The target is the flagellar protein FlgN from Proteinivorax.

Target sequence: MVQKYLDKMLDKLEEQISLYGKLLKITEKKRDTLVQNAMEQLEEVVEIETKLVKEIADVEQERYSLQKQLAGQMNVPVEEVDTDKLVPLLNPEQKQRMDKATDDLRKSLSELSMLNQTNKKLLEQSLQMVQYSINYIAGEQNSEKTYSKKPNKKRSGGKFMDIQA
Starting binder sequence: MEKLKKILEIIKEEFDENDDSLSGVYATNLYALVYLFIEAYFKPRKGNPEFLKEFDKIVENIEELVDEDPESVKKILKLLKEIKEEIEN

A model of the two together, with the target as the first chain:
């Protein structure tokens, strides 16, 4: 019974790693899309990433559900089911699967973190340019509205383009 | 313009944290969608009867992010929908 839950948990962990592989590929495409300023591709990439993140979360929830069932079989709280308690229960094949899956997951998370940092910096640069554009346009629009609605109250020395012949 | 500035402030304050793997993807997706909305906002609208569809699709994509950070995303969505309504007038 415990062995059955351990196998299912390993199956779900390996499924999660496969999904992270797909996420890494599309997140690399997000980086390329941002570098190329390919706006229509960016929206599609975001849609795919969002779906993959939800799929990974679903698999993680299933794995936690199996962990709760295993804790019930062991007659312990689920919070006490950690690596130290699981490793002695693994047979040699299961231990090899766990070691490989753990290594693959760490590598995927490290690569994803690096891509996220790169993409965040690229987007922050784009948003700073947008912020500058917003501030410029807002200043221009305020000058235009003030000039047309309050012609005499805006005679403070050259704050607006108050050009008179 | 004031509402666009508020959206950018919310992004800086709520999502300027250390990224773990999946939350980092969510954060950059929200950044990307807000960027796309603002780019669409500044596009010329003359002769383009489908410009509202572009905003609608972006808003729908942001709505998909509500489950991960519902309060911050809901604040941004409210402002984006108000901006969209102002554009329609």
């Amino acid at each position: 019974m415990v062995q059955k839950y351990l196998d299912k948990m390993l199956d779900k962990l390996e499924e999660q790693i496969s999904l992270y592989g797909k996420l890494l590929k599309i997140t690399e495409k997000k980086r390329d899309t941002l570098v190329q300023n390919a706006m229509e591709q960016l929206e599609e990439v975001v849609e795919i990433e969002t779906k993959l993140v939800k799929e990974i979360a679903d698999v993680e929830q299933e794995r936690y559900s199996l962990q709760k069932q295993l804790a019930g079989q062991m007659n312990v709280p689920v919070e006490e089911v950690d690596t130290d308690k699981l490793v002695p229960l693994l047979n040699p094949e299961q231990k090899q699967r766990m070691d490989k899956a753990t290594d693959d997951l760490r590598k995927s998370l490290s690569e994803l973190s690096m891509l996220n940092q790169t993409n965040k910096k690229l987007l922050e640069q784009s948003l700073q340019m947008v912020q500058y554009s917003i501030n410029y346009i807002a200043g221009e629009q305020n000058s235009e509205k003030t000039y047309s609605k309050k012609p005499n109250k805006k005679r403070s020395g050259g704050k607006f383009m108050d050009i008179q012949a | 313009m004031e509402k666009l500035k508020k959206i950018l402030e919310i992004i800086k304050e709520e999502f300027d944290e250390n990224d773990d793997s999946l939350s980092g993807v969510y954060a950059t997706n929200l950044y990307a969608l807000v960027y796309l909305f603002i780019e669409a906002y500044f596009k010329p609208r003359k002769g383009n009867p489908e410009f509202l569809k572009e905003f609608d699709k972006i808003v729908e994509n942001i709505e998909e992010l509500v489950d991960e950070d519902p309060e911050s995303v809901k604040k941004i969505l409210k402002l984006l929908k108000e901006i969209k309504e102002e554009i329609e007038n």

Nobody has made or tested any of these binders; every structure and every effect on binding described here is a computed prediction.

## Variant 1: E64S

Swap in E64S and the binder is predicted to end up binding just like the current lead, which for now is the starting design. Glu64 sits on the binder's helix 3, where its side chain forms a salt bridge with the target's Lys54 and its backbone hydrogen-bonds to the same residue. Ser64 only grazes Lys54 and Thr50. Losing a charge pair at so little predicted cost suggests that this salt bridge contributes little. The edit is not carried forward.

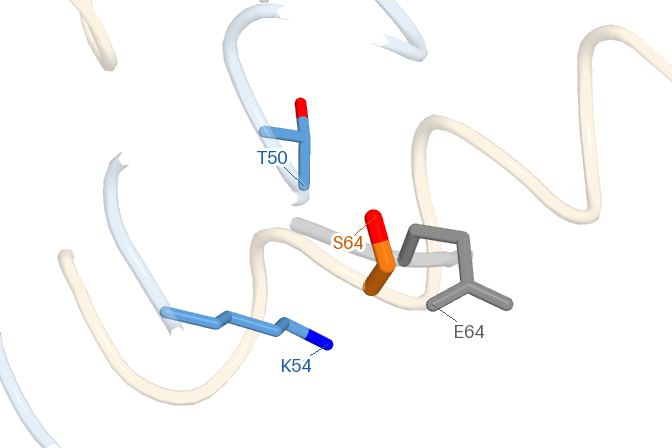
E64S beside the target's Thr50 and Lys54, with the old side chain in gray, the new one in orange and the target's residues in blue. The close-ups each come from a single predicted structure, whose polar contacts are dashed; the text goes by what most predictions agree on, which may be fewer bonds.

## Variant 2: D19L and L36F

The predicted outcome of D19L plus L36F for engagement of the target is a large loss. Asp19, in the loop before helix 2, lies near the target's Ser113 and Lys120; Leu19 packs against Gln117 and Lys120 instead. On helix 2, Phe36 keeps Leu36's contacts with Met39, Leu42 and Glu43. Elsewhere, the binder's Asn61 loses its hydrogen bonds to the target's Glu43 and Glu47. A greasy leucine probably suits this polar spot less well than an acid near a lysine, but the pair is tested together, so neither edit can be singled out. The lead stays as it was.

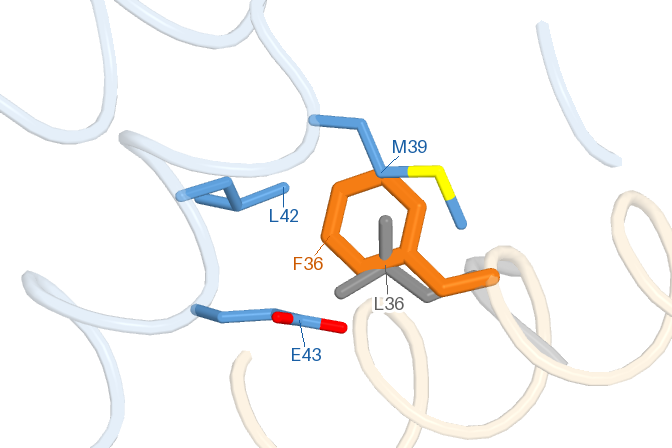
L36F beside the target's Met39, Leu42 and Glu43.

## Variant 3: V25P

As far as binding the target goes, V25P is predicted to be strongly detrimental. Val25 lies within helix 2 and nestles among the target's Leu23, Glu49, Val53 and Leu112. With Pro25, the model no longer settles on a reliable placement. The likely reason is that proline disrupts a helix when placed inside it, and this helix carries much of the interface. Val25 stays.

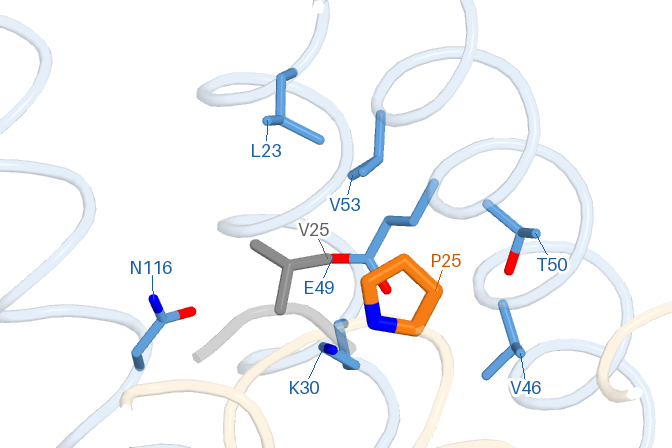
V25P, laid onto the earlier design's pose, near the target's Leu23, Lys30, Val46, Glu49, Thr50, Val53 and Asn116.

## Variant 4: F15M and E64D

Against the target, the form with F15M and E64D is predicted to perform better than the current lead. Phe15, on helix 1, only brushes the target's Lys120. Met15 packs on Lys120, Leu123 and Glu124, and its backbone hydrogen-bonds to Lys120. On helix 3, Asp64 keeps the backbone hydrogen bond to Lys54 but gives up Glu64's salt bridge. Methionine's flexible side chain may fit this mixed surface more easily, though the two edits share the credit. Both are carried forward into a new lead.

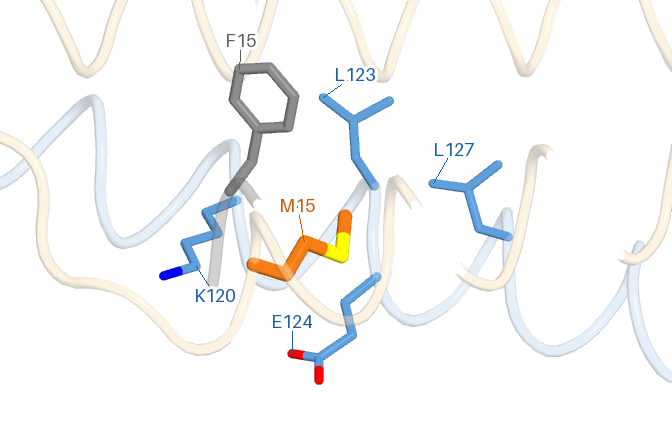
F15M, with the old binder laid onto the new pose, near the target's Lys120, Leu123, Glu124 and Leu127.

## Variant 5: L4G

The L4G mutation is predicted to compromise affinity for the target severely. Leu4 is on helix 1, where its side chain packs on the target's Ile134. Gly4 has no side chain to offer, and the model finds no trustworthy placement for it. The probable cause is a lost hydrophobic contact, perhaps made worse by glycine's tendency to loosen a helix. Leu4 stays in the lead.

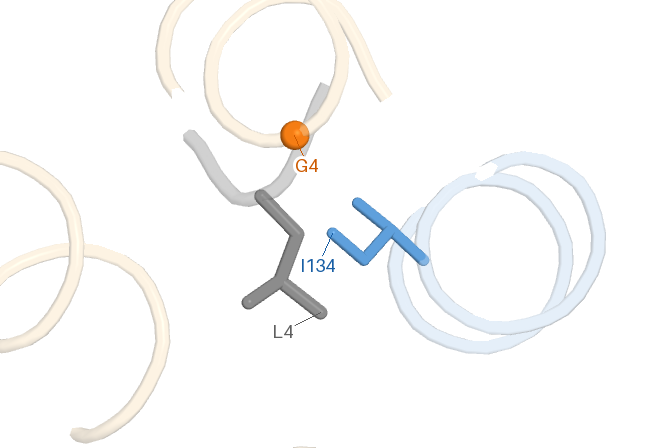
L4G beside the target's Ile134.

## Variant 6: Y31I and K57A

Swapped into the current lead, Y31I and K57A together are not expected to alter binding to the target. Tyr31, on helix 2, packs on the target's Leu123; Ile31 reaches both Leu123 and Leu127. On helix 3, Lys57 packs on Glu43 and forms a salt bridge with Glu47, while Ala57 merely skims Glu43. A small hydrophobic gain may offset the lost charge pair, but the combination cannot show this directly. Neither edit is kept.

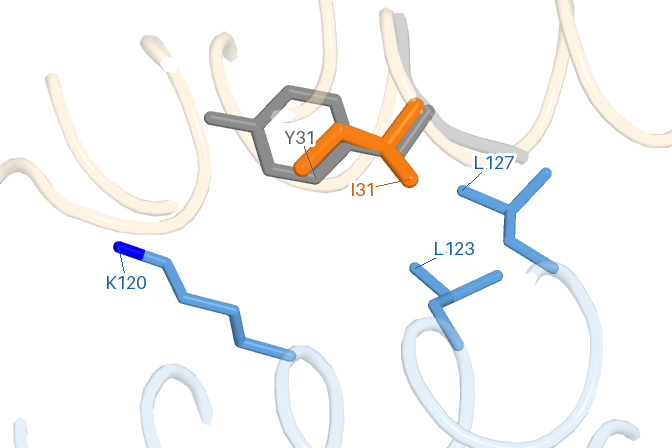
Y31I beside the target's Lys120, Leu123 and Leu127.

## Variant 7: L36F and F42A

Swap in L36F with F42A and the binder is predicted to end up much weaker. Both positions are on helix 2. Leu36 packs on the target's Met39, Leu42 and Glu43, while Phe42 covers Ile134 and Ile137. In the variant, neither new residue has a dependable modelled position. Alanine is far smaller than phenylalanine and probably leaves the two isoleucines poorly covered, but L36F may contribute too. The lead keeps Leu36 and Phe42.

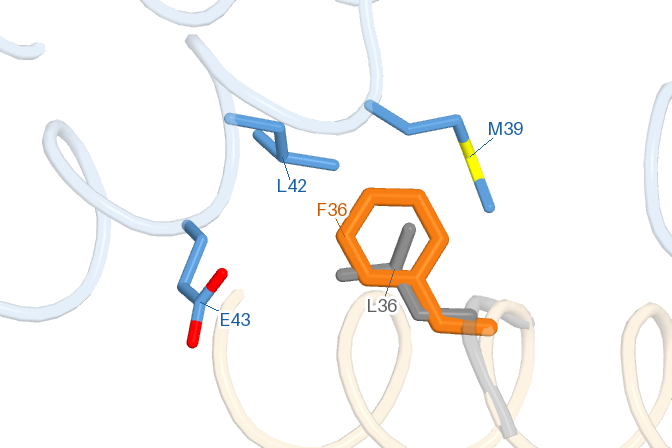
L36F beside the target's Met39, Leu42 and Glu43.

## Variant 8: T28N

The predicted outcome of T28N for engagement of the target is an improvement. Thr28, on helix 2, hydrogen-bonds to the target's Lys30 and packs on Asn119, Lys120 and Leu123. Asn28 keeps those packing contacts, but its side chain now hydrogen-bonds to the backbone of Asn116. The longer, more polar amide probably suits this polar stretch better. As the only edit, T28N earns the credit itself, and it joins the lead.

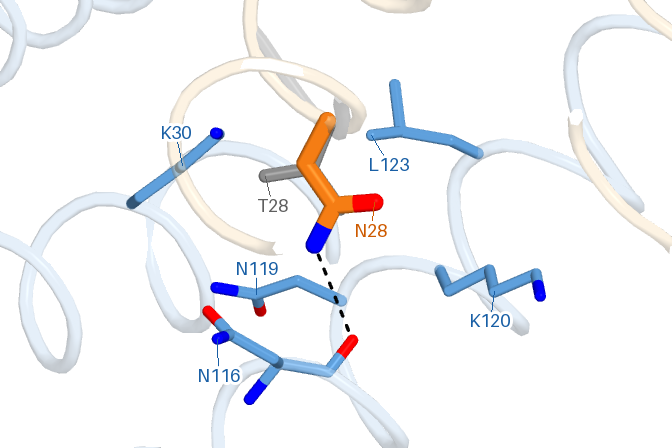
T28N beside the target's Lys30, Asn116, Asn119, Lys120 and Leu123.

## Variant 9: S21P, Y26L, Y31F and L80M

As far as binding the target goes, the set of S21P, Y26L, Y31F and L80M is predicted to be beneficial. Ser21, near the start of helix 2, packs on the target's Leu112, and its side chain hydrogen-bonds to the backbone of Leu109. Pro21 drops that bond but packs on both leucines, and the backbone hydrogen bond to Asn116 remains. Leu26 still packs on Thr50 and Val53, as Tyr26 does, and Phe31 still packs on Leu123. Position 80, on helix 4, has no steady target contact either way. Three of the edits remove a hydroxyl facing largely hydrophobic neighbors, which may help, but no single edit can claim the gain. All four enter the lead.

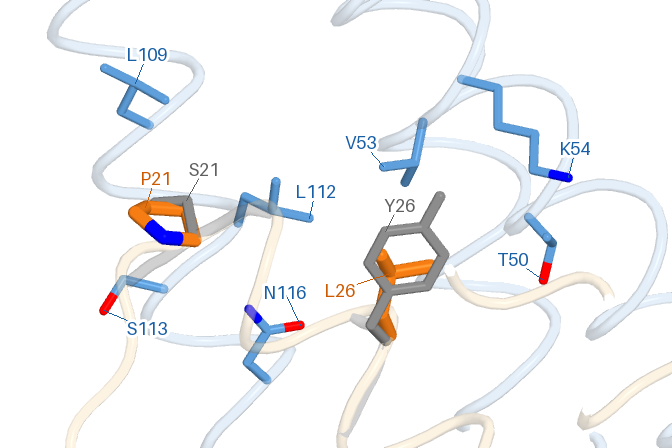
S21P and Y26L near the target's Thr50, Val53, Lys54, Leu109, Leu112, Ser113 and Asn116.

## Variant 10: L4G

Against the target, the L4G form is predicted to perform far worse than the current lead, now a different background from the one in which this edit first appears. Leu4's packing on the target's Ile134 disappears, and the whole binder shifts. Further along, Val25 loses Leu23, Tyr35 loses Leu127 and Phe42 loses Ile137. Leu4 probably helps anchor the helix through its hydrophobic bulk. It remains in place.

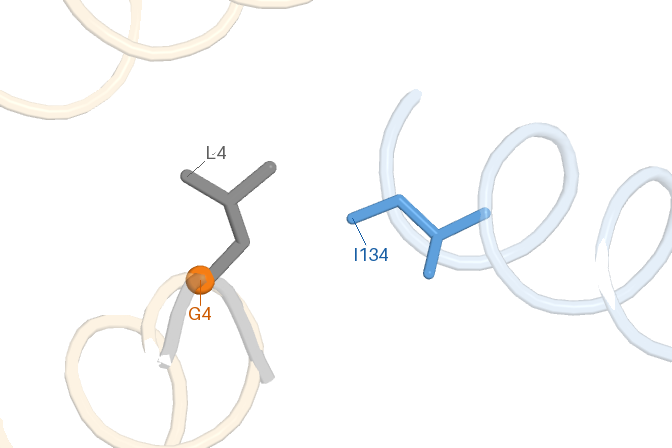
L4G beside the target's Ile134.

## Variant 11: L26I

The L26I mutation is predicted to spare affinity for the target. Leu26, on helix 2, packs on the target's Thr50 and Val53; Ile26 holds on to Val53 alone. The two side chains are similar in size and equally hydrophobic, which probably explains why the change matters so little. The lead keeps Leu26.

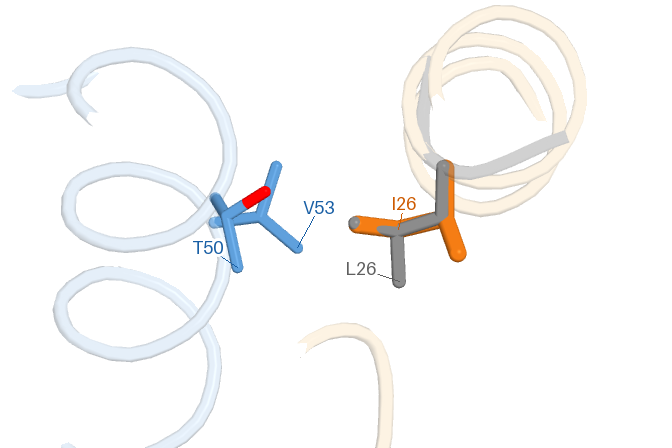
L26I beside the target's Thr50 and Val53.

## Variant 12: M1W and N61K

Swapped into the current lead, M1W and N61K together are expected to impair binding to the target badly. Trp1, at the binder's first position, keeps Met1's packing on Ile134 and Ile137 and adds Ala138. On helix 3, Asn61 hydrogen-bonds to Glu43 and Glu47, whereas Lys61 forms a salt bridge with Glu43. Meanwhile, Lys57 loses its salt bridge with Glu47. These contacts don't account for so large a drop, and the edits are not separated. Met1 and Asn61 stay.

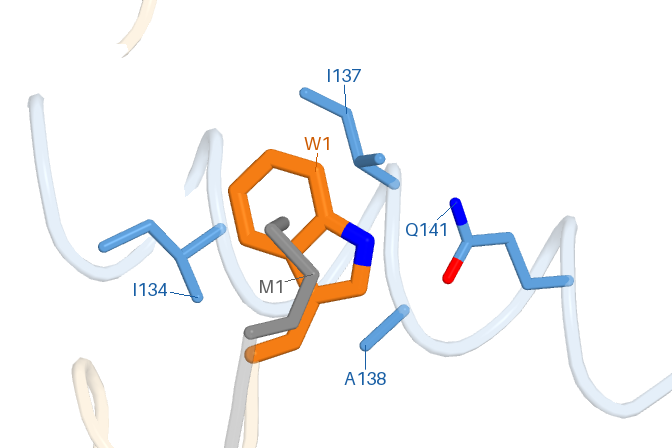
M1W beside the target's Ile134, Ile137, Ala138 and Gln141.

## Variant 13: Y35N, I38Y, E39S and F42L

Swap in Y35N, I38Y, E39S and F42L and the binder is predicted to end up much weaker. All four lie on helix 2. Tyr35 hydrogen-bonds to the target's Asn37 and packs on Met39, Ser126, Leu127 and Val130; Asn35 keeps only Ser126 and Leu127. Tyr38 adds Ile134 to Ile38's contact with Val130. Ser39 barely reaches Met39, on which Glu39 packs, and Leu42 loses Phe42's firm hold on Ile134 and Ile137. Less hydrophobic coverage at 35 and 42 is a plausible cause, but the blame is shared. The lead is unchanged.

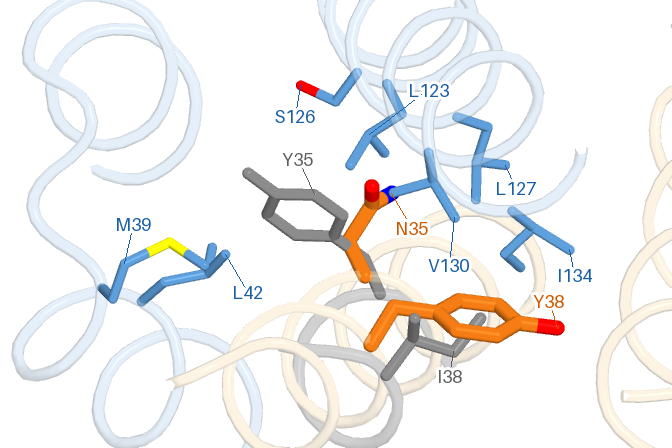
Y35N and I38Y near the target's Met39, Leu42, Leu123, Ser126, Leu127, Val130 and Ile134.

## Variant 14: I11M, M15Y, L22M and Y35N

The predicted outcome of I11M, M15Y, L22M and Y35N for engagement of the target is a large loss. On helix 1, Met11 loses Ile11's faint touch on the target's Leu127, and Tyr15 keeps only Lys120 from Met15's wider set of contacts. On helix 2, Met22 retains Leu22's neighbors and adds Leu23, while Asn35 has only glancing contacts where Tyr35 packs firmly. The binder also shifts on the target. Small, polar asparagine probably fills the site of an aromatic ring poorly, though four edits arrive at once. None is kept.

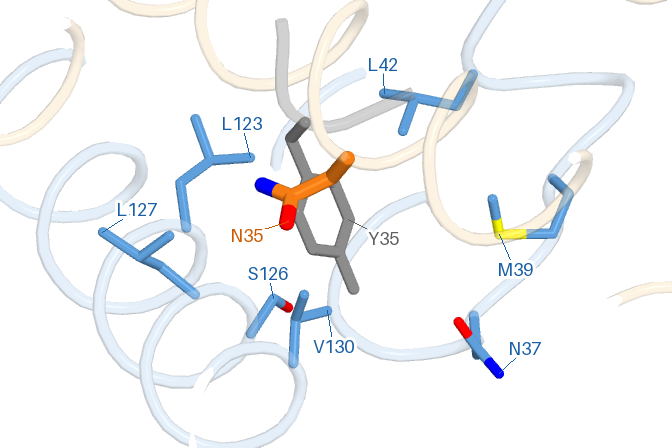
Y35N near the target's Asn37, Met39, Leu42, Leu123, Ser126, Leu127 and Val130.

## Variant 15: N28T, Y35W, E39K and I87L

As far as binding the target goes, the set of N28T, Y35W, E39K and I87L is predicted to be strongly detrimental. Thr28 trades Asn28's hydrogen bond to the backbone of Asn116 for one to Lys30. Trp35 packs only on Met39, and Lys39 gains a salt bridge with Glu43. Position 87 has no steady target contact before or after. The binder moves, and Pro21 loses both Leu109 and Leu112. Tryptophan's extra bulk may not fit where tyrosine does, but the edits cannot be told apart. The lead stands.

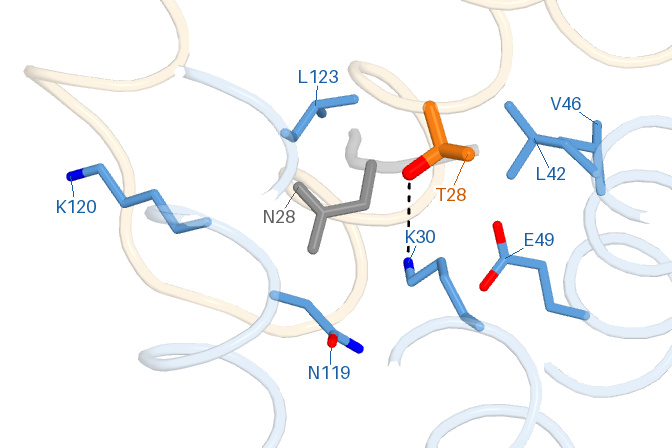
N28T near the target's Lys30, Leu42, Val46, Glu49, Asn119, Lys120 and Leu123.

## Variant 16: L8V

Against the target, the L8V form is predicted to perform worse than the current lead, by a plain rather than a large margin. Leu8, on helix 1, packs on the target's Gln131, and Val8 does too. However, nearby Leu4 loses its packing on Ile134. Valine's shorter side chain probably fills the space less well. Leu8 stays.

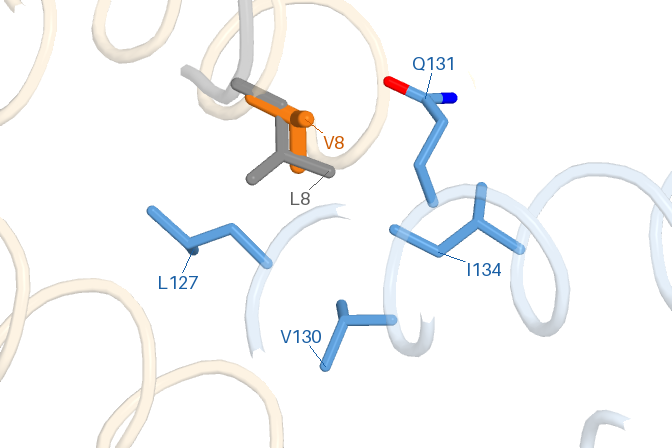
L8V near the target's Leu127, Val130, Gln131 and Ile134.

## Variant 17: L4G and K5N

The L4G and K5N pair is predicted to compromise affinity for the target severely. Gly4 again gives up the contact with Ile134. Lys5 also packs on Ile134, but Asn5 hydrogen-bonds to Asn135 instead. The binder shifts, and Met15 loses Lys120 and Glu124. Missing hydrophobic cover over Ile134 is the likely problem, although K5N's own share is unknown. Neither edit is adopted.

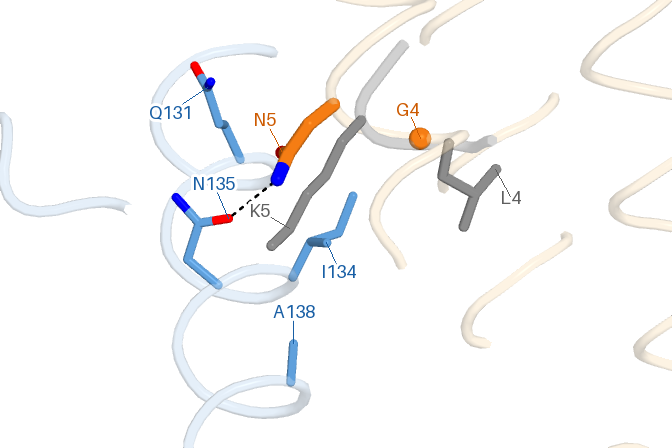
L4G and K5N near the target's Gln131, Ile134, Asn135 and Ala138.

## The overall best

The best design is the lead formed at variant 9. It carries F15M, S21P, Y26L, T28N, Y31F, E64D and L80M, and is predicted to bind far more strongly than the start.

Final binder sequence: MEKLKKILEIIKEEMDENDDPLSGVLANNLFALVYLFIEAYFKPRKGNPEFLKEFDKIVENIEDLVDEDPESVKKILKLMKEIKEEIEN

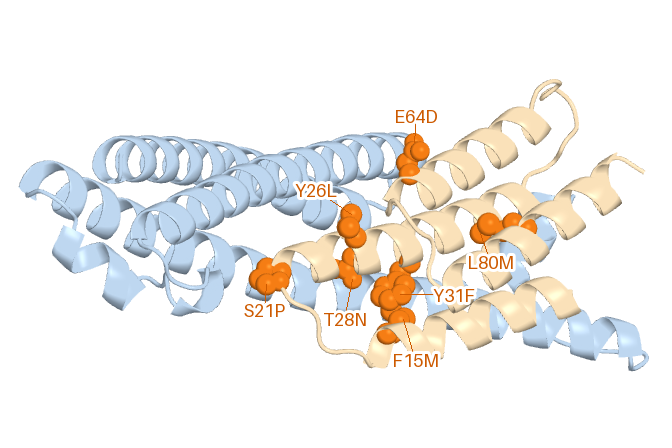
The whole final complex, with the target in pale blue, the binder in pale orange and the side chains that differ from the start as orange spheres.

## What this target wants from a binder

The predictions favor a hydrophobic helix 2 lying along the target, supported by helix 1. Leu4 is the clearest anchor: glycine there goes with a large predicted loss every time, including twice as the only edit. Leu8 is preferred over valine. Val25 should not become proline, although proline near the start of the helix, at position 21, is part of a favorable set.

Position 26 accepts leucine or isoleucine, and position 31 appears to accept several hydrophobic side chains. Tyr35 and Phe42 look worth keeping as aromatics, and Leu36 as leucine, but their replacements are only tried in company, so this advice is tentative.

Polar contacts matter in particular places. Asn28, facing the target's Asn116, has the best-isolated gain. Met15 seems to suit the surface around Lys120, with the credit shared. On helix 3, the salt bridge from position 64 to Lys54 looks dispensable, while Asn61, facing Glu43 and Glu47, is best left alone until N61K is tried by itself. A new salt bridge or a larger side chain is no guarantee of a better prediction: what to avoid is gaining one at the expense of the hydrophobic packing or the binder's placement.